# Substitutions in a minibinder against a VapC family toxin

The starting design is a 63-residue minibinder that lays two helices against a bacterial VapC family toxin from a type II toxin-antitoxin system. All structures and binding outcomes here are computed, and none has been measured.

Target: MRLLFDTHLLLWFTAGDARFTAQAREMLGDVRNEPLFSSISIWEIGIKQAAGRPDFRWDAKEVETTLRRAGWGELPFNALHAQHAAALPLYHRDPFDRALIGQAISETVTLLTVDTTLTRYPGPILLVYP

Starting design: MASRRRRSRLLRRALRRLFNLFSFFLEKFLKKVKRGKNKEEVFEEFISYMSSFVEIFIRRLRQ

In silico complex, binder last:
Amino acid sequence: MRLLFDTHLLLWFTAGDARFTAQAREMLGDVRNEPLFSSISIWEIGIKQAAGRPDFRWDAKEVETTLRRAGWGELPFNALHAQHAAALPLYHRDPFDRALIGQAISETVTLLTVDTTLTRYPGPILLVYP
Amino acid sequence: MASRRRRSRLLRRALRRLFNLFSFFLEKFLKKVKRGKNKEEVFEEFISYMSSFVEIFIRRLRQ
């Protein structure tokens, strides 16, 4: 199964953080699953890095390199993904999260998230709790 | 025959993914130690995190 991990899960994975949940580790440990990261998540990390928040210590280039070294694939963002994202009901307004949902619908990949608000969307979304 | 080839492909894929995880987290461990982090704490963190993946891989390969 192709698995698109949300931005929080990417950050926690690359940091070796325990908040990369047991369910997320189970999914990654099943080699029949293909772990993916979105170019949208890299953009989101880059924006937060450039904002200079003292509590945000990730580097977008380092995160991307780390994920590729760990064997993760990239899911590039395209116009079809954008069209699906734009058509989503306005339950959730975060454009990065909407872009990820649009990608998941467009590519028929499962979006992994810890954010319960995303489950209001009909797309292939899986909550991964501790 | 087909079952053996499928199991062999899954084993090679599991070993490759496990190697990638070990290589990545080992590099992370070494960087933390070079930056002056407590060696015992960093090593325990590395072992704990990697042990969870090793247990998952072993269990999944047995299925």
């Amino acid at each position: 199964m192709r698995l698109l991990f949300d931005t929080h899960l990417l950050l926690w994975f690359t940091a070796g953080d325990a908040r990369f949940t047991a369910q997320a580790r189970e999914m990654l440990g099943d080699v029949r699953n293909e772990p993916l990261f979105s170019s949208i998540s890299i953009w989101e990390i880059g924006i937060k890095q450039a904002a200079g928040r003292p509590d945000f210590r990730w580097d977008a280039k380092e995160v991307e390199t780390t994920l590729r070294r760990a064997g993760w694939g990239e899911l590039p963002f395209n116009a079809l993904h954008a069209q699906h994202a734009a058509a989503l009901p306005l339950y959730h307004r975060d454009p990065f999260d909407r872009a990820l949902i649009g990608q998941a619908i467009s590519e028929t990949v499962t979006l992994l998230t810890v954010d319960t608000t995303l489950t209001r969307y009909p797309g292939p979304i899986l909550l991964v709790y501790p | 025959m087909a079952s053996r080839r499928r199991r062999s492909r899954l084993l090679r894929r599991a070993l490759r993914r496990l190697f990638n995880l070990f290589s990545f987290f080992l590099e992370k461990f070494l960087k933390k130690v070079k930056r002056g982090k407590n060696k015992e704490e960093v090593f325990e963190e590395f072992i704990s995190y990697m042990s969870s993946f090793v247990e998952i891989f072993i269990r999944r390969l047995r299925q």

On the binder's first helix, R13 and R17 hydrogen-bond to the target backbone around V31, while L21, F24 and F25 cover the region around target F13. On the second, F53, I56 and F57 lie along target R25 to V31, and R59 and R60 pair with target E26. Each design is compared with the baseline, the best design so far.

## L10A and F24Q

This variant is predicted to bind more weakly than the starting baseline. Binder Q24 leaves target T14 for R69 and A70, A10 only grazes target V31, and binder A14 loses its contact there. Reduced nonpolar packing at either site may be responsible.

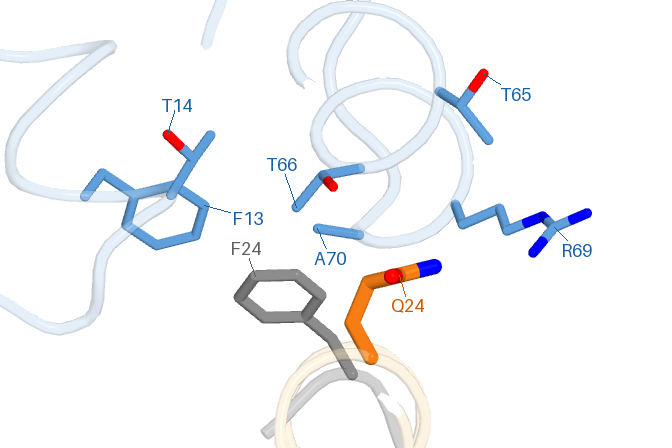
F24Q, with the old side chain gray, the new one orange, and target residues including T14, T66, R69 and A70 blue. Dashes in these pictures mark polar contacts in a single prediction; the text follows the consensus of the predictions, so the two can differ.

## R17Y and F53Y

With these substitutions, predicted binding is far down against the baseline. Binder R17 had hydrogen-bonded to the backbone of target L28, D30 and N33, while F53 rested on target R25 and L28. No reliable pose emerges, but tyrosine probably cannot reproduce arginine's several hydrogen bonds.

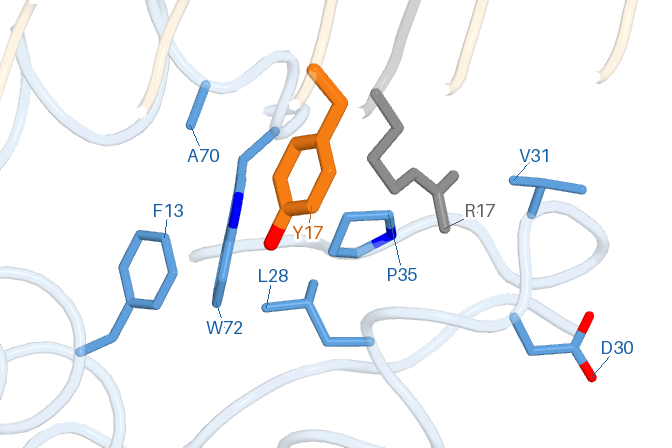
R17Y beside target L28, D30, V31 and P35.

## N20K and E27D

The computed verdict is an equivalent binder, and the baseline stays. Binder K20 keeps the contact with target A70. The shorter D27 loses the salt bridge to target R69, which suggests that this pair is dispensable.

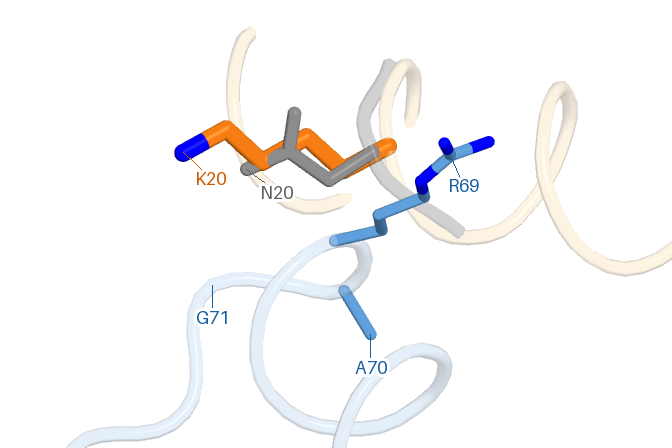
N20K beside target R69, A70 and G71.

## R13K and L21Q

This design is expected to be a weaker binder, and its placement is uncertain. In the baseline, binder R13 hydrogen-bonds to the backbone of target V31, and L21 meets target F13. Lysine's fewer hydrogen-bond donors or a polar glutamine against the aromatic ring could explain the loss.

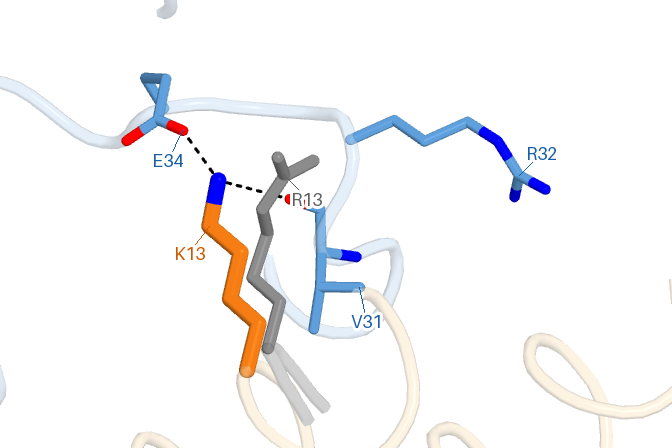
R13K beside target V31, R32 and E34.

## R17H and E27P

Modelled binding falls steeply, with no dependable pose. Histidine is probably too short for the backbone bonds made by binder R17. Proline removes the salt bridge to target R69 and may also distort the first helix.

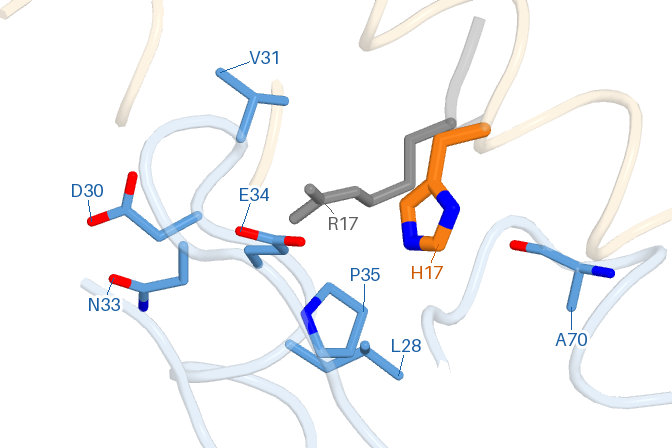
R17H beside target L28, D30, V31 and N33.

## R17E and E45Q

The prediction is a severely impaired binder that cannot be placed with confidence. Binder E45 had only brushed target G16, so R17E is the likelier cause: glutamate cannot donate hydrogen bonds to backbone carbonyls.

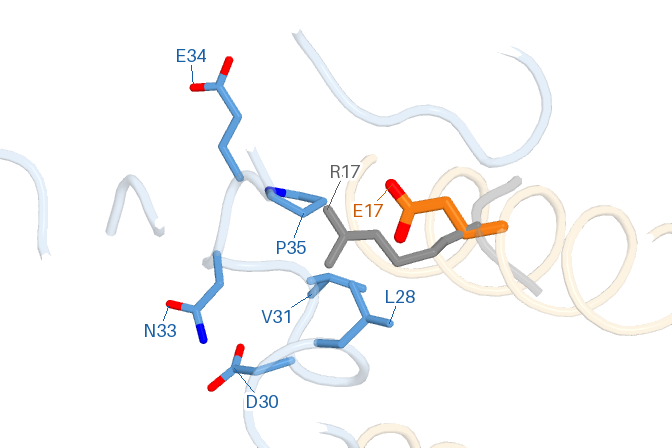
R17E beside target L28, D30, V31 and N33.

## E45A and F57L

This variant is modelled as a weaker binder than the baseline. Binder L57 keeps target G29 but loses V31, A45 makes no lasting contact, and R17 loses its bond to the backbone of target D30. Which of these changes matters is unclear.

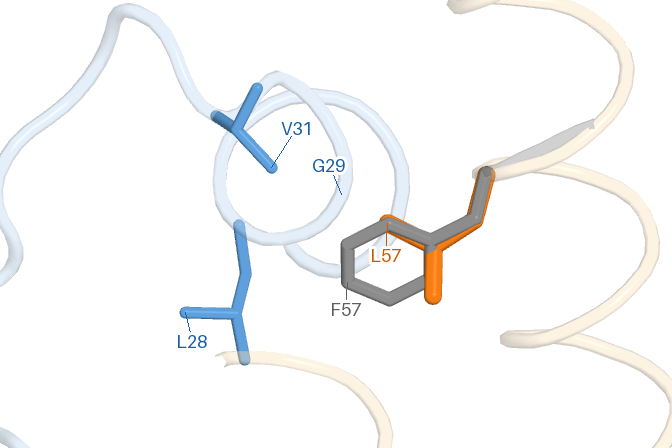
F57L beside target L28, G29 and V31.

## F25L and R60K

Predicted binding is up, and both substitutions enter the baseline. Binder K60 retains the salt bridge to target E26, gives up the one to D30, and avoids arginine's close approach to target R32. Binder L25 draws back from target F13 and G16, while F24 gains target A70. Less charge repulsion may contribute, though neither substitution is tested alone.

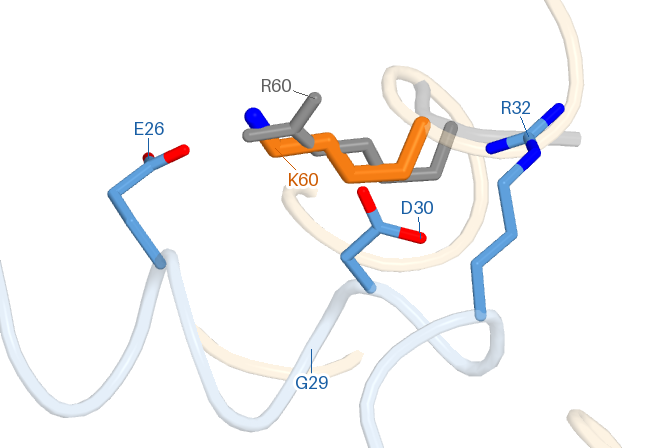
R60K beside target E26, D30 and R32.

## F24H, Y49S and F57V

The computed verdict is an improved binder, and all three substitutions carry forward. Binder H24 stays against target F13 and T14, trading contacts with T66 and A70 for a hydrogen bond to the F13 backbone. Binder K28 gains a bond to the backbone of target T14 but loses a salt bridge to E62. The new bonds may outweigh the packing lost as binder S49 releases target G16 and R25, and V57 releases target V31.

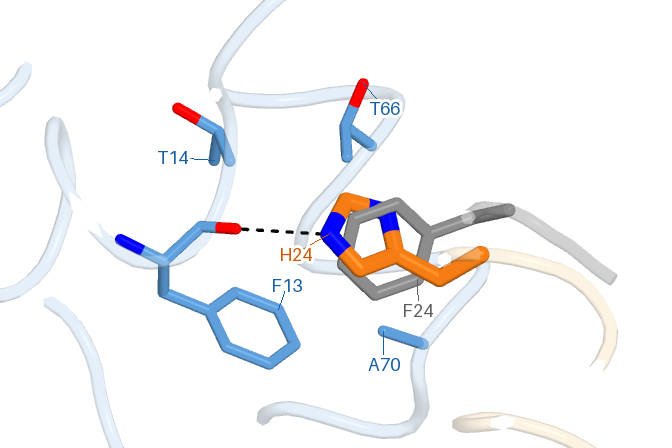
F24H beside target F13, T14, T66 and A70.

## H24Q and V57G

This design is predicted to be a far weaker binder, with no trustworthy pose. Glutamine removes the ring lying on target F13 and T14. Glycine removes the side chain covering target G29 and may loosen the second helix.

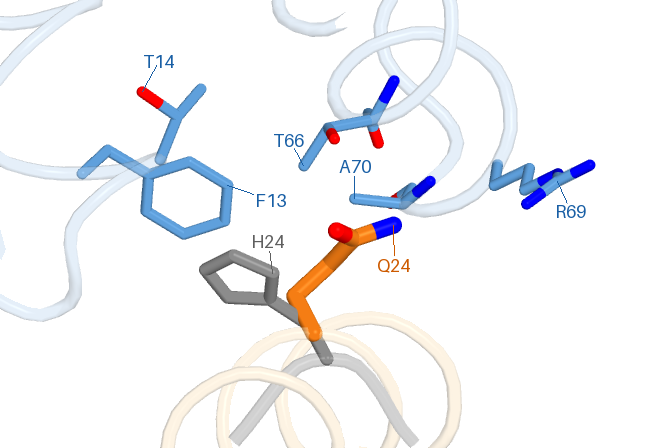
H24Q laid onto the baseline pose, near target F13, T14 and T66.

## K39E and S52E

Expected binding is flat, so neither substitution is kept. Binder position 39 has no persistent target contact in either form. Binder E52 forms a salt bridge with target R25, which serine only grazed, but the cost of desolvating the charges may cancel the benefit.

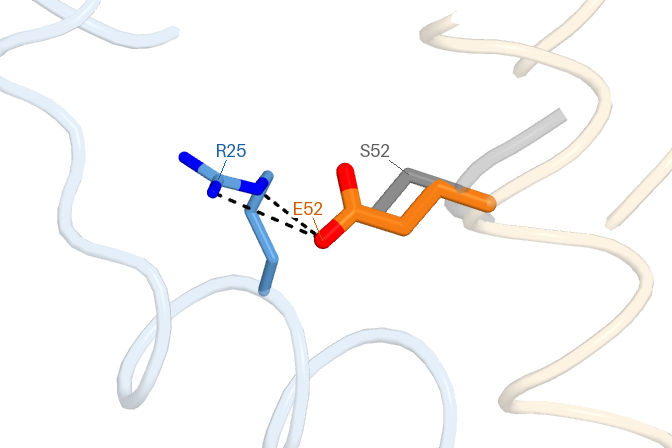
S52E beside target R25.

## A14E, R17H and V57Y

The prediction is a greatly impaired binder in a different pose. Binder E14 loses target V31, H17 moves to target A70 and G71, and Y57 leaves target G29 to bond with the A70 backbone. Losing the R17 bonds while enlarging two small contact residues plausibly disfavors the original placement.

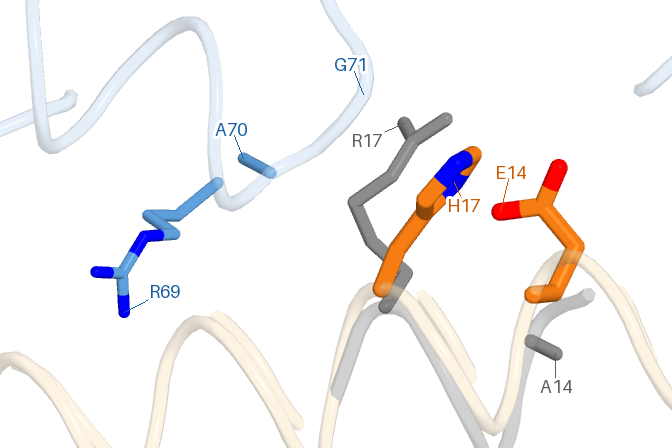
R17H and A14E near target R69, A70 and G71, with the old binder laid onto the new pose.

## L10Y, R59K and K60I

Computed binding drops sharply, and the pose is unresolved. Binder R59 and K60 had both paired with target E26, while L10 lay against target R32. Isoleucine cannot form a salt bridge, a plausible cause, although the other substitutions may contribute.

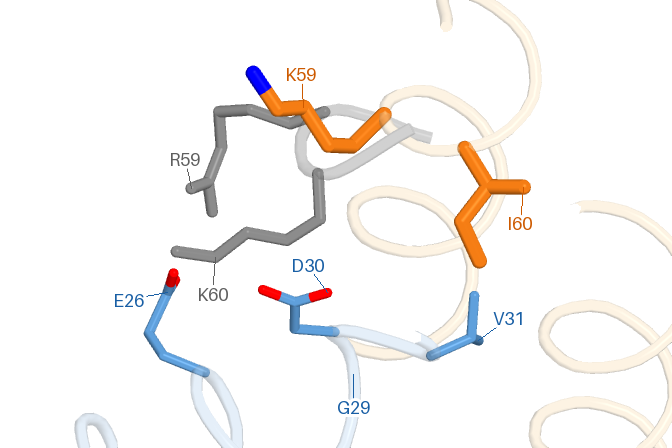
K60I and R59K laid onto the baseline pose, near target E26, G29 and D30.

## K28L and K32R

This variant is a stronger predicted binder and becomes the baseline. Binder L28 keeps contact with target A15 but gives up the bond to the T14 backbone. Binder R32 hydrogen-bonds to the backbone of target A15, which lysine scarcely reached. Nonpolar cover and a new bond may together suit this alanine.

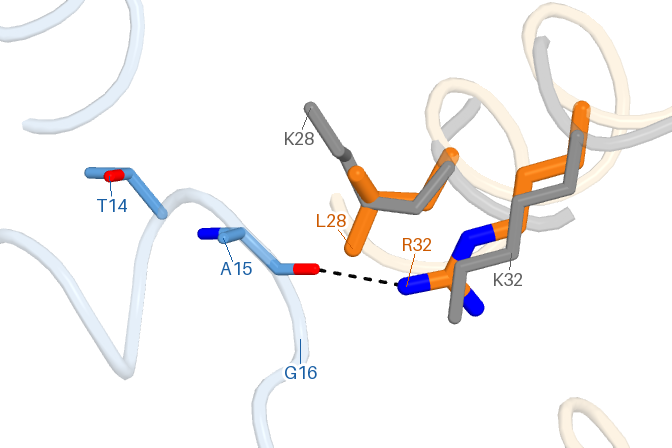
K28L and K32R beside target T14, A15 and G16.

## H24F and V57I

Modelled binding is level with the baseline, which stays. Binder F24 loses the bond to the backbone of target F13 but adds packing against T66, possibly an even trade. Binder I57 covers target G29 as valine does.

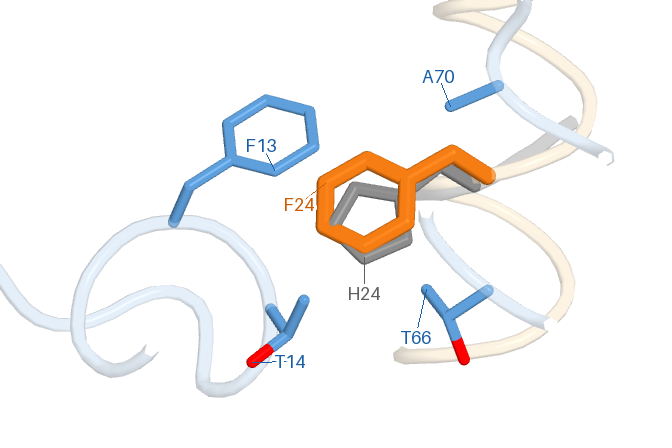
H24F beside target F13, T14 and T66.

## N20Y and R35D

The computed verdict is an equivalent binder, and the pair is not retained. Binder Y20 extends the contact with target A70 to G71 without evident benefit. Neither arginine nor aspartate at binder position 35 engages the target steadily.

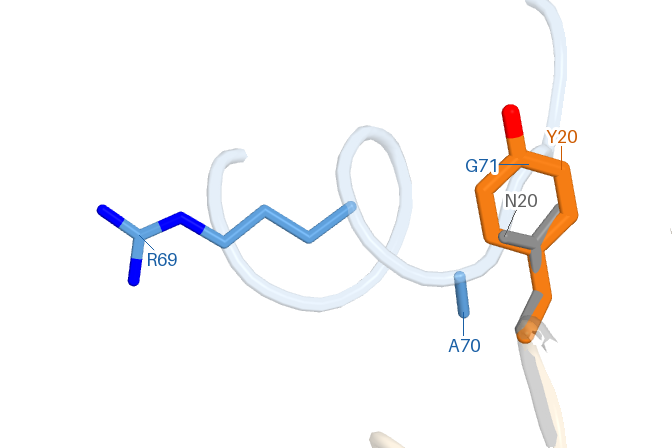
N20Y beside target R69, A70 and G71.

## R13T, S52E and F53D

This design is expected to bind more weakly than the baseline. Binder E52 and D53 both form salt bridges with target R25, but the phenylalanine packing against target R25 and L28 disappears. Binder T13 also loses the backbone bond to target V31. The new charge pairs apparently cannot repay these losses.

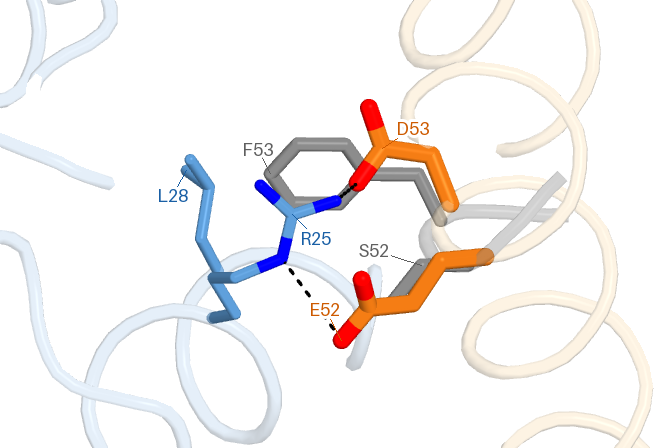
F53D and S52E beside target R25 and L28.

## N20Y and R32Y

Predicted binding is about unchanged, and the baseline stands. Binder Y20 again reaches target A70 and G71. Binder Y32 preserves the hydrogen bond to the backbone of target A15, suggesting that this position does not need a positive charge.

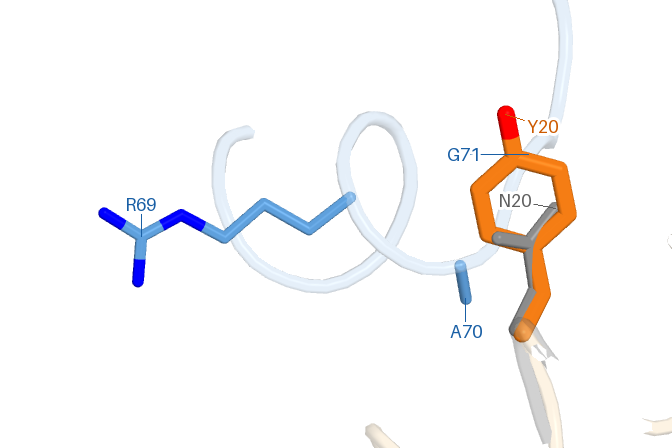
N20Y with target R69, A70 and G71.

## The final design and what the target favors

The best design carries F24H, F25L, K28L, K32R, Y49S, F57V and R60K. It is predicted to bind far better than the starting design, with a confidently modelled interface.

Final design: MASRRRRSRLLRRALRRLFNLFSHLLELFLKRVKRGKNKEEVFEEFISSMSSFVEIVIRKLRQ

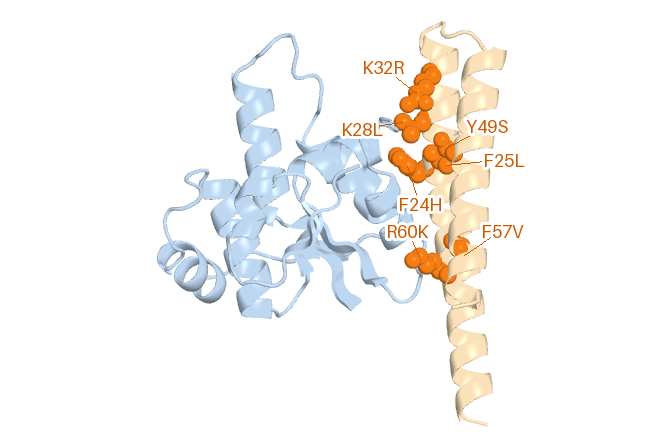
The final complex, with the target pale blue, the binder pale orange and side chains that differ from the start as orange spheres.

The predictions favor a binder that offers hydrogen bonds to the target's exposed backbone and packs around them, although grouped substitutions make each position's role an inference. The clearest case is arginine at binder position 17, bonding to target L28 and N33, since every design replacing it fares far worse. The first helix also appears best served by R13 and a small A14 at target V31, nonpolar L21 and a histidine or phenylalanine ring at position 24 against target F13, and L28 with a long donor at position 32 against target A15.

On the second helix, the predictions favor aromatic F53 against target R25 and L28, valine or isoleucine at position 57 over target G29, and positive side chains at 59 and 60 facing target E26. They disfavor designs with glutamine at binder position 21 or 24, aspartate at 53, proline at 27 or glycine at 57. Extra bulk at position 20 and added salt bridges to target R25 bring no predicted gain.